Biochemist: The target is a PIN family toxin component of a toxin-antitoxin system from an Omnitrophica bacterium, possibly just one domain of it: MRNNPWKVFIDTNVIISGLMSHTGASAVILDLGEAEEILIIINQHILVEADRIFLTKFPHLVDQFRYFIKNLSPLLLDDPKPKAVHAAQKIIEIGDAPILATLKSEKIDYFVTLDTKHFKTPQVTSYIETPILTPGEFLKKFQKFWEQSN

The starting design is an 81-residue minibinder: MSDFEELAEALAEFKRIMREARSKGPVDREELERIVEELRRKYRGAAFQLLKRVVDKKFEKYAKNPSGFFLFLFFSSFFSV

A model of the two together, with the target as the first chain:
Amino acid sequence: MRNNPWKVFIDTNVIISGLMSHTGASAVILDLGEAEEILIIINQHILVEADRIFLTKFPHLVDQFRYFIKNLSPLLLDDPKPKAVHAAQKIIEIGDAPILATLKSEKIDYFVTLDTKHFKTPQVTSYIETPILTPGEFLKKFQKFWEQSN
Amino acid sequence: MSDFEELAEALAEFKRIMREARSKGPVDREELERIVEELRRKYRGAAFQLLKRVVDKKFEKYAKNPSGFFLFLFFSSFFSV
Repeated sequence: MRNNPWKVFIDTNVIISGLMSHTGASAVILDLGEAEEILIIINQHILVEADRIFLTKFPHLVDQFRYFIKNLSPLLLDDPKPKAVHAAQKIIEIGDAPILATLKSEKIDYFVTLDTKHFKTPQVTSYIETPILTPGEFLKKFQKFWEQSN
Repeated sequence: MSDFEELAEALAEFKRIMREARSKGPVDREELERIVEELRRKYRGAAFQLLKRVVDKKFEKYAKNPSGFFLFLFFSSFFSV
């Protein structure tokens, strides 16, 4: 692991996109995580959601998905407290509230998602300090940082 | 091409070449190193250096279980055509 790696919280859609397409920014983020160049962070909500998508839409890949998660060894954050989730529900739709609550309470360097519609709003950006990036935007920042450090 | 696009393209091309090599037989460290070095001619600077670091770290991680290395490279090969 790099000394003090970037702490990168990733959305379910980044996991699915990165695993289902080996070419693209989401896939590169997963590669960087597995190579320990960044610290990939998820919470229980994201893990359960991803597992459910594989169980329902790609059941023949469930064992491979679970094997990937085990080998990736992401930092799995505790679930946000119900009070924090309820507060987040006033700002973002209920399905994303556990993610927003985690971003409010945890020290995370970047949040990466393909779904900028729900997260890049004035209400969300005034509520959390964590930068919200697409996979492409994240890779641009990471590569520039890496060039300056190496 | 932007620096971001170059890294993503380099890793994608590495994976394409590895898939083709794997279809012809086992890929050992020497073949892996030859494939990475071939990409040096096309991808320069940070894109190549980060590619090499990622590939080396993942291969070391799976040295005792090469099936894991190739599983991750080709996880979605049946669905990414």

Where do they meet?

Structural biologist: On a mostly helical surface. Binder helix 1 lies against target V28, D31 and the stretch from G136 to Q143. Helix 3 runs past target W146, L32, A35 and the acidic E34 and E37. Helix 4 meets target Y67 and a hydrophobic patch that includes L19, M20, F54 and F65. Every structure and effect I describe comes from a computed model of the interface, not from measurement.

Biochemist: Take each binder mutant against its parent, the best design so far. What happens to binding with K15N?

Structural biologist: It likely goes down. K15, on helix 1, forms a salt bridge with target D31. Asparagine is shorter and uncharged and only grazes D31, so the lost charge pair is the probable cause.

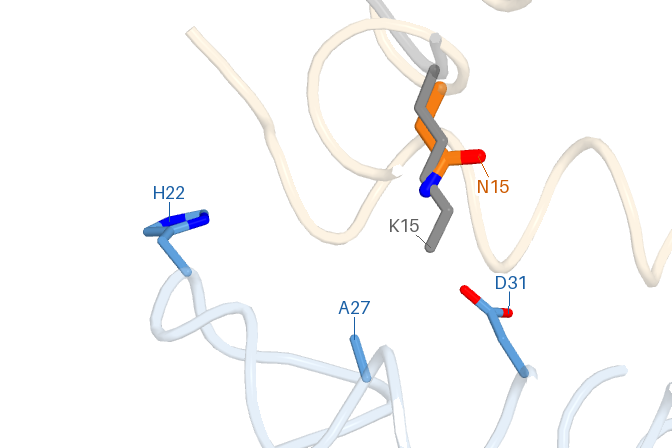
K15N near target H22, A27 and D31, with the old side chain gray, the new one orange and target residues blue. Each close-up shows one of several predicted models, with close polar atoms joined by dashes; the discussion ignores those that don't recur across predictions.

Biochemist: Verdict on V54K, Y62R and L71S together?

Structural biologist: Strongly detrimental, by prediction. In the parent, V54 rests against target D31 and A35, Y62 hydrogen-bonds to target E34, and L71 leans on target Y67. The mutant trades nonpolar or aromatic side chains for charged or small polar ones, and has no reliable placement on the target. The blame can't be divided.

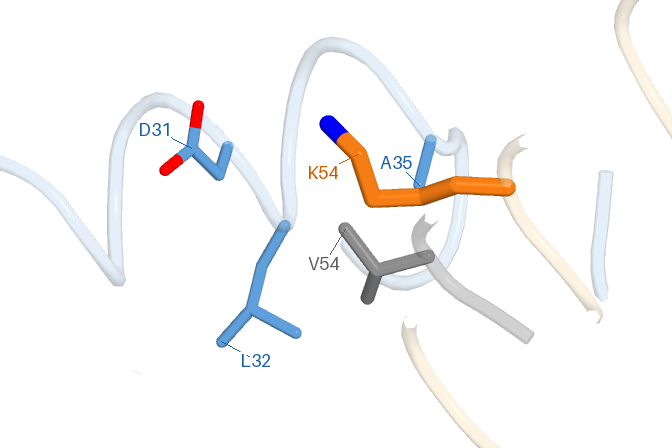
V54K with target D31, L32 and A35.

Biochemist: Is the L50R, V54I mutant predicted to be the better binder?

Structural biologist: No, predicted far worse, with no trustworthy docking. L50, on helix 3, normally sits against target L32 and W146. Burying arginine's charge there seems more costly than enlarging the valine near target A35, but neither mutation appears alone.

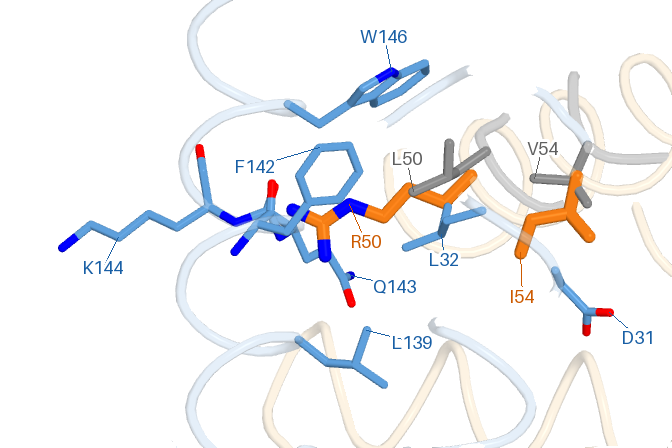
L50R and V54I laid onto the parent's pose, with target residues including D31, L32, F142 and W146.

Biochemist: What happens with Q49T, K61R and L71F?

Structural biologist: Binding likely drops. T49 makes closer contact with target W146. R61 keeps lysine's hydrogen bonds to the backbone of target E34 and N71 and adds a salt bridge to E36. F71 moves from target Y67 to Q64. Meanwhile, binder L50 loses target L32, and R53 is less snug against target E37. Those losses may outweigh the gains.

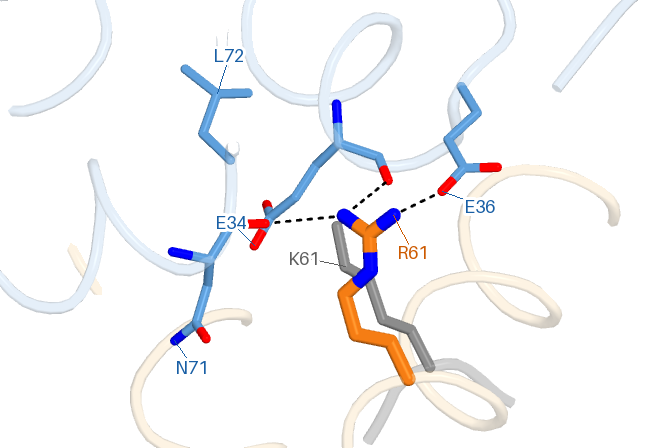
K61R with target E34, E36, N71 and L72.

Biochemist: Verdict on A47S, K58Q and L71I?

Structural biologist: Neutral, as modelled. Q58 gives up lysine's salt bridges to target D31 and E34. S47 gains a hydrogen bond to target Q143, and I71 touches target Q64 as well as Y67. Either the gains offset the loss, or those bridges contribute little. The parent stays.

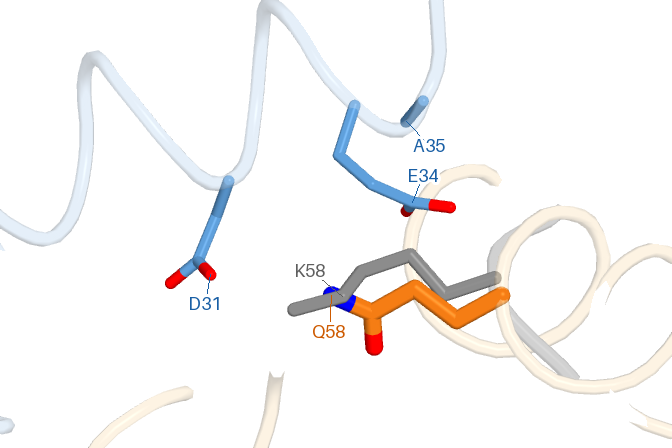
K58Q with target D31, E34 and A35.

Biochemist: Is A46G predicted to be better?

Structural biologist: No, predicted comparable. The alanine's methyl on helix 3 touches target W146, which glycine hardly reaches. Binder K57 and K61 pick up salt bridges to target E37 and E36, while F75 loses some hydrophobic contact. The methyl appears dispensable.

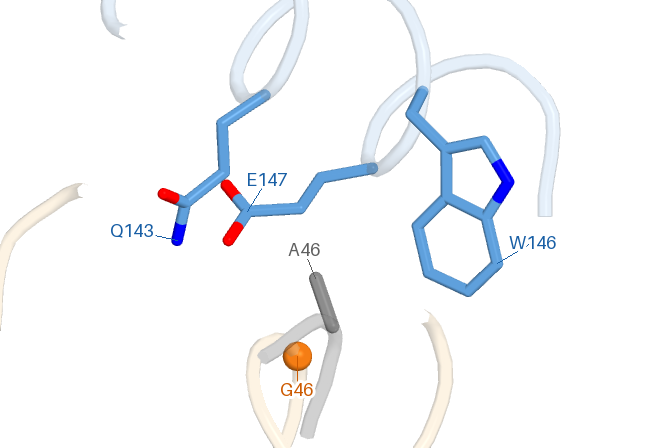
A46G with target Q143, W146 and E147.

Biochemist: What happens to binding with K61D and L71M?

Structural biologist: It likely falls sharply. M71 keeps target Y67 and adds Q64, but D61 makes no lasting contact. Aspartate cannot donate lysine's hydrogen bonds to the target backbone, and it brings negative charge toward target E34 and E36. Neighbouring binder Y62 also loses its hydrogen bond to E34. I suspect the charge reversal, though it isn't isolated.

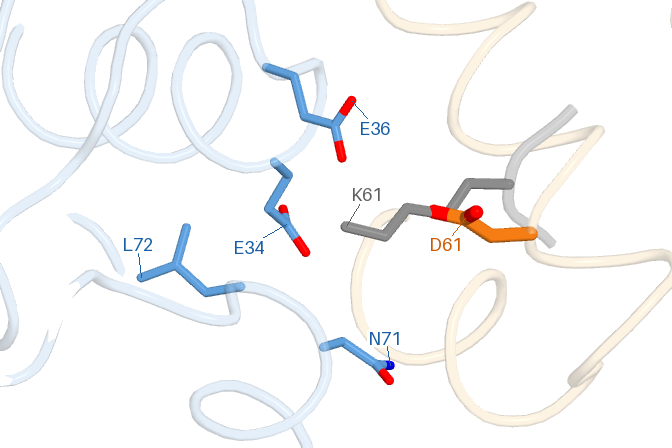
K61D with target E34, E36, N71 and L72.

Biochemist: Verdict on L7D?

Structural biologist: Very detrimental in the prediction, which finds no dependable binding arrangement. L7, on helix 1, covers target V28. A carboxylate against that nonpolar side chain would shed water without gaining a partner, and it might also unsettle the helix.

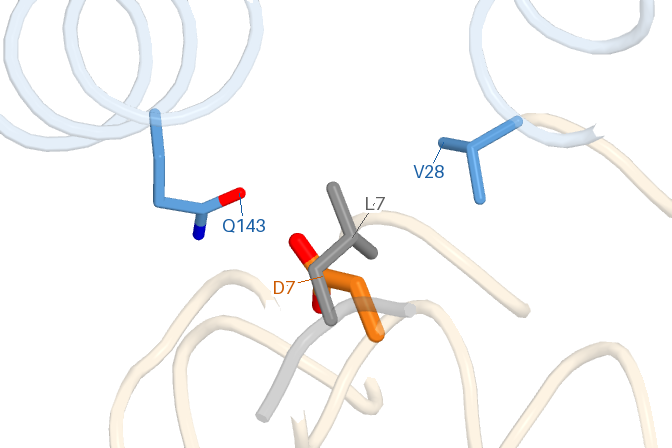
L7D with target V28 and Q143.

Biochemist: Is the K15L, S76R mutant predicted to be better?

Structural biologist: No, predicted much worse. L15 abandons the salt bridge to target D31 and just brushes target H22. On helix 4, S76 hydrogen-bonds to the backbone of target S21, whereas R76 lies against target L19 and pairs with D31 itself. Apparently that bridge is no substitute for lysine's, or arginine is too bulky here.

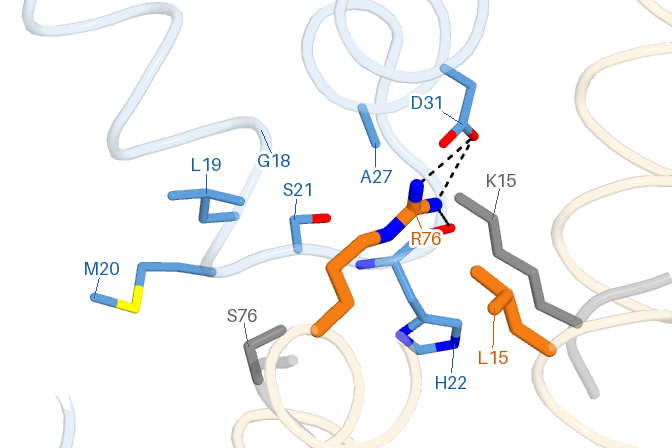
S76R and K15L with target residues including L19, S21, H22 and D31.

Biochemist: What happens to binding with L50Y?

Structural biologist: It likely drops a long way, and the model can no longer place the binder with confidence. Leucine fits against target L32 and W146, and tyrosine's ring and hydroxyl are probably too large or polar for that space. The mutant carrying arginine here points the same way.

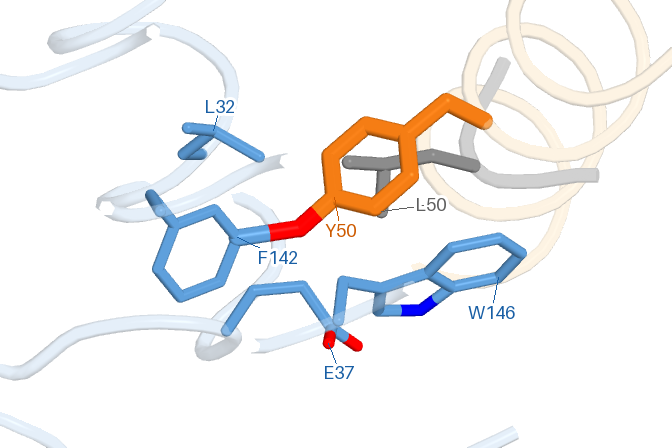
L50Y with target L32, E37, F142 and W146.

Biochemist: Verdict on L11F?

Structural biologist: Predicted beneficial. Leucine touches target V28, and phenylalanine keeps that contact while extending to D31. This part of helix 1 seems to have room for a ring that covers more surface. Binder K57 also gains a salt bridge to target E37, although D3 and F4 loosen from target Q143. This mutant becomes the parent.

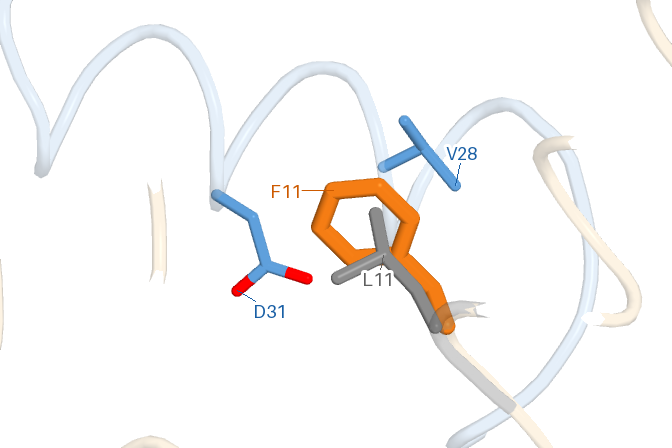
L11F with target V28 and D31.

Biochemist: Is the mutant with L50I, S76A and S80N predicted to be better?

Structural biologist: No, predicted comparable, so none carries forward. In this parent L50 contacts target F142 and W146, and isoleucine does the same, suggesting that a similar aliphatic side chain fits. A76 loses serine's contact with target M20, while N80 settles against target H22. Binder F75 sheds part of its hydrophobic contact, and Q49 gains a hydrogen bond to W146.

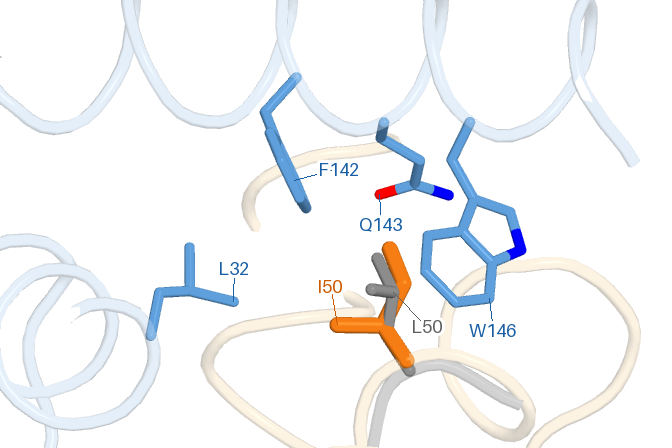
L50I with target L32, F142, Q143 and W146.

Biochemist: What happens with A46F and F75I?

Structural biologist: Binding likely weakens, and the binder shifts on the target. F75, on helix 4, nestles among target L19, M20, F54, L61, Q64 and F65, but isoleucine holds none of them steadily. F46 keeps target W146 and E147 and loses Q143. Binder L7 and L71 leave target V28 and Y67. Losing the aromatic anchor is a plausible cause, though the added bulk at 46 could contribute.

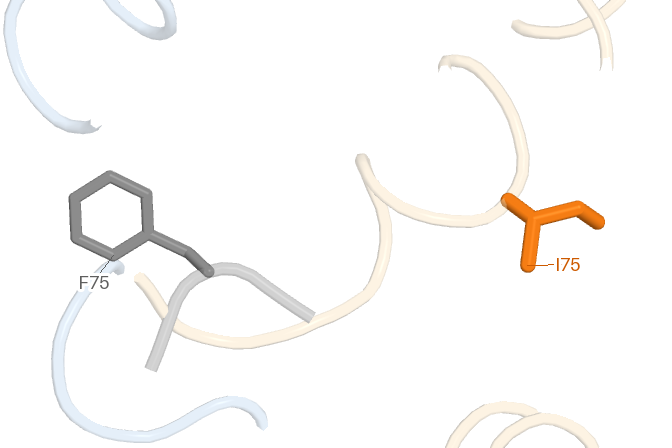
F75I with the parent laid onto the new pose, where no target residue is close enough to be drawn.

Biochemist: Verdict on D3E?

Structural biologist: Computed to be neutral. With glutamate, this position at the start of helix 1 makes a backbone hydrogen bond to target Q143, but either acid sits near the like charge of target E147. The chemistry hardly changes, and the parent stays.

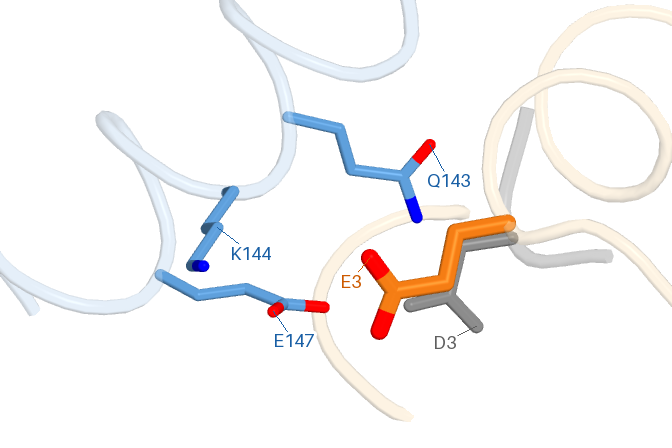
D3E with target Q143, K144 and E147.

Biochemist: Is the F4E, K58I mutant predicted to be better?

Structural biologist: Yes, predicted better. F4 lies on target G136 and L139. E4 keeps L139, reaches target K140 and makes a backbone hydrogen bond to Q143. An acid may suit that lysine, though no salt bridge appears. I58 forfeits the bridges to target D31 and E34 but still rests on E34 and A35, and binder K61 now pairs with E34. As the K58Q mutant hinted, charge at 58 looks optional. The mutations share the credit and join F11 in the new parent.

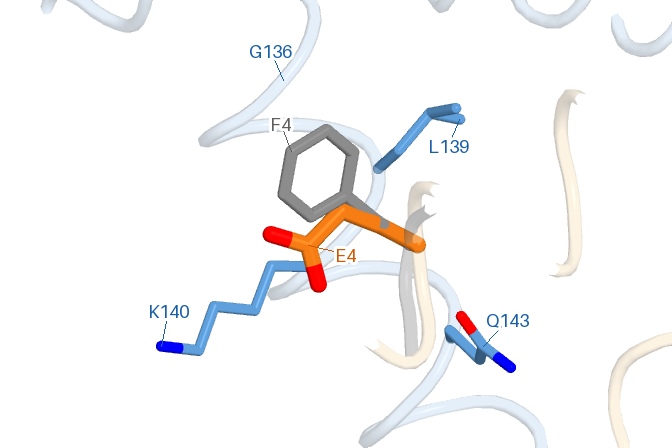
F4E with target G136, L139, K140 and Q143.

Biochemist: What happens to binding with F11L, I58L and F79V?

Structural biologist: It likely goes up, and all are kept. Restoring L11 retains target V28 and drops D31. L58 lies against target E34 and A35, as isoleucine does. On helix 4, V79 meets target M20, which phenylalanine only skims in the parent, and binder S67 gains a hydrogen bond to target Y67. The smaller valine may seat that helix better, but other contacts are lost, including binder L50 with target L32. Since L11F helps on its own in the earlier prediction, I can't say that reversing it contributes.

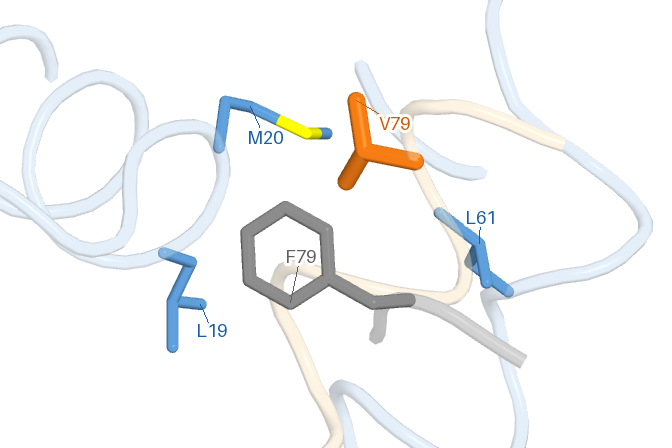
F79V with the parent laid onto the new pose, near target L19, M20 and L61.

Biochemist: Which design is best overall?

Structural biologist: That last mutant, which differs from the start by F4E, K58L and F79V. Its modelled interface is confident, and it is predicted to bind far better than the starting design.

Its sequence is: MSDEEELAEALAEFKRIMREARSKGPVDREELERIVEELRRKYRGAAFQLLKRVVDKLFEKYAKNPSGFFLFLFFSSFVSV

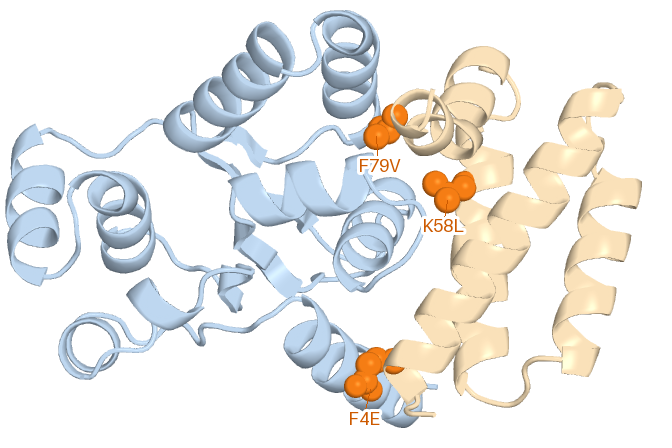
The whole final complex, with the target pale blue, the binder pale orange and side chains that differ from the start as orange spheres.

Biochemist: So what does this target want from a binder?

Structural biologist: The predictions favor hydrophobic anchors on each contacting helix. That means leucine at binder position 7 and leucine or phenylalanine at 11 over target V28, leucine or isoleucine at 50 against target F142 and W146, and probably phenylalanine at 75 in the patch around target L19, F54 and F65.

They also favor lysine at binder position 15 for target D31, and K61 with Y62 for hydrogen bonds around target E34. An aliphatic residue at 58, glutamate at 4 and valine at 79 look suitable, though each is seen only alongside other mutations.

The clearest things to avoid are an acid at 7, tyrosine at 50 and loss of the lysine at 15. The combined mutants also warn against arginine at 50 or 76, an acid at 61, and giving up the ring at 75.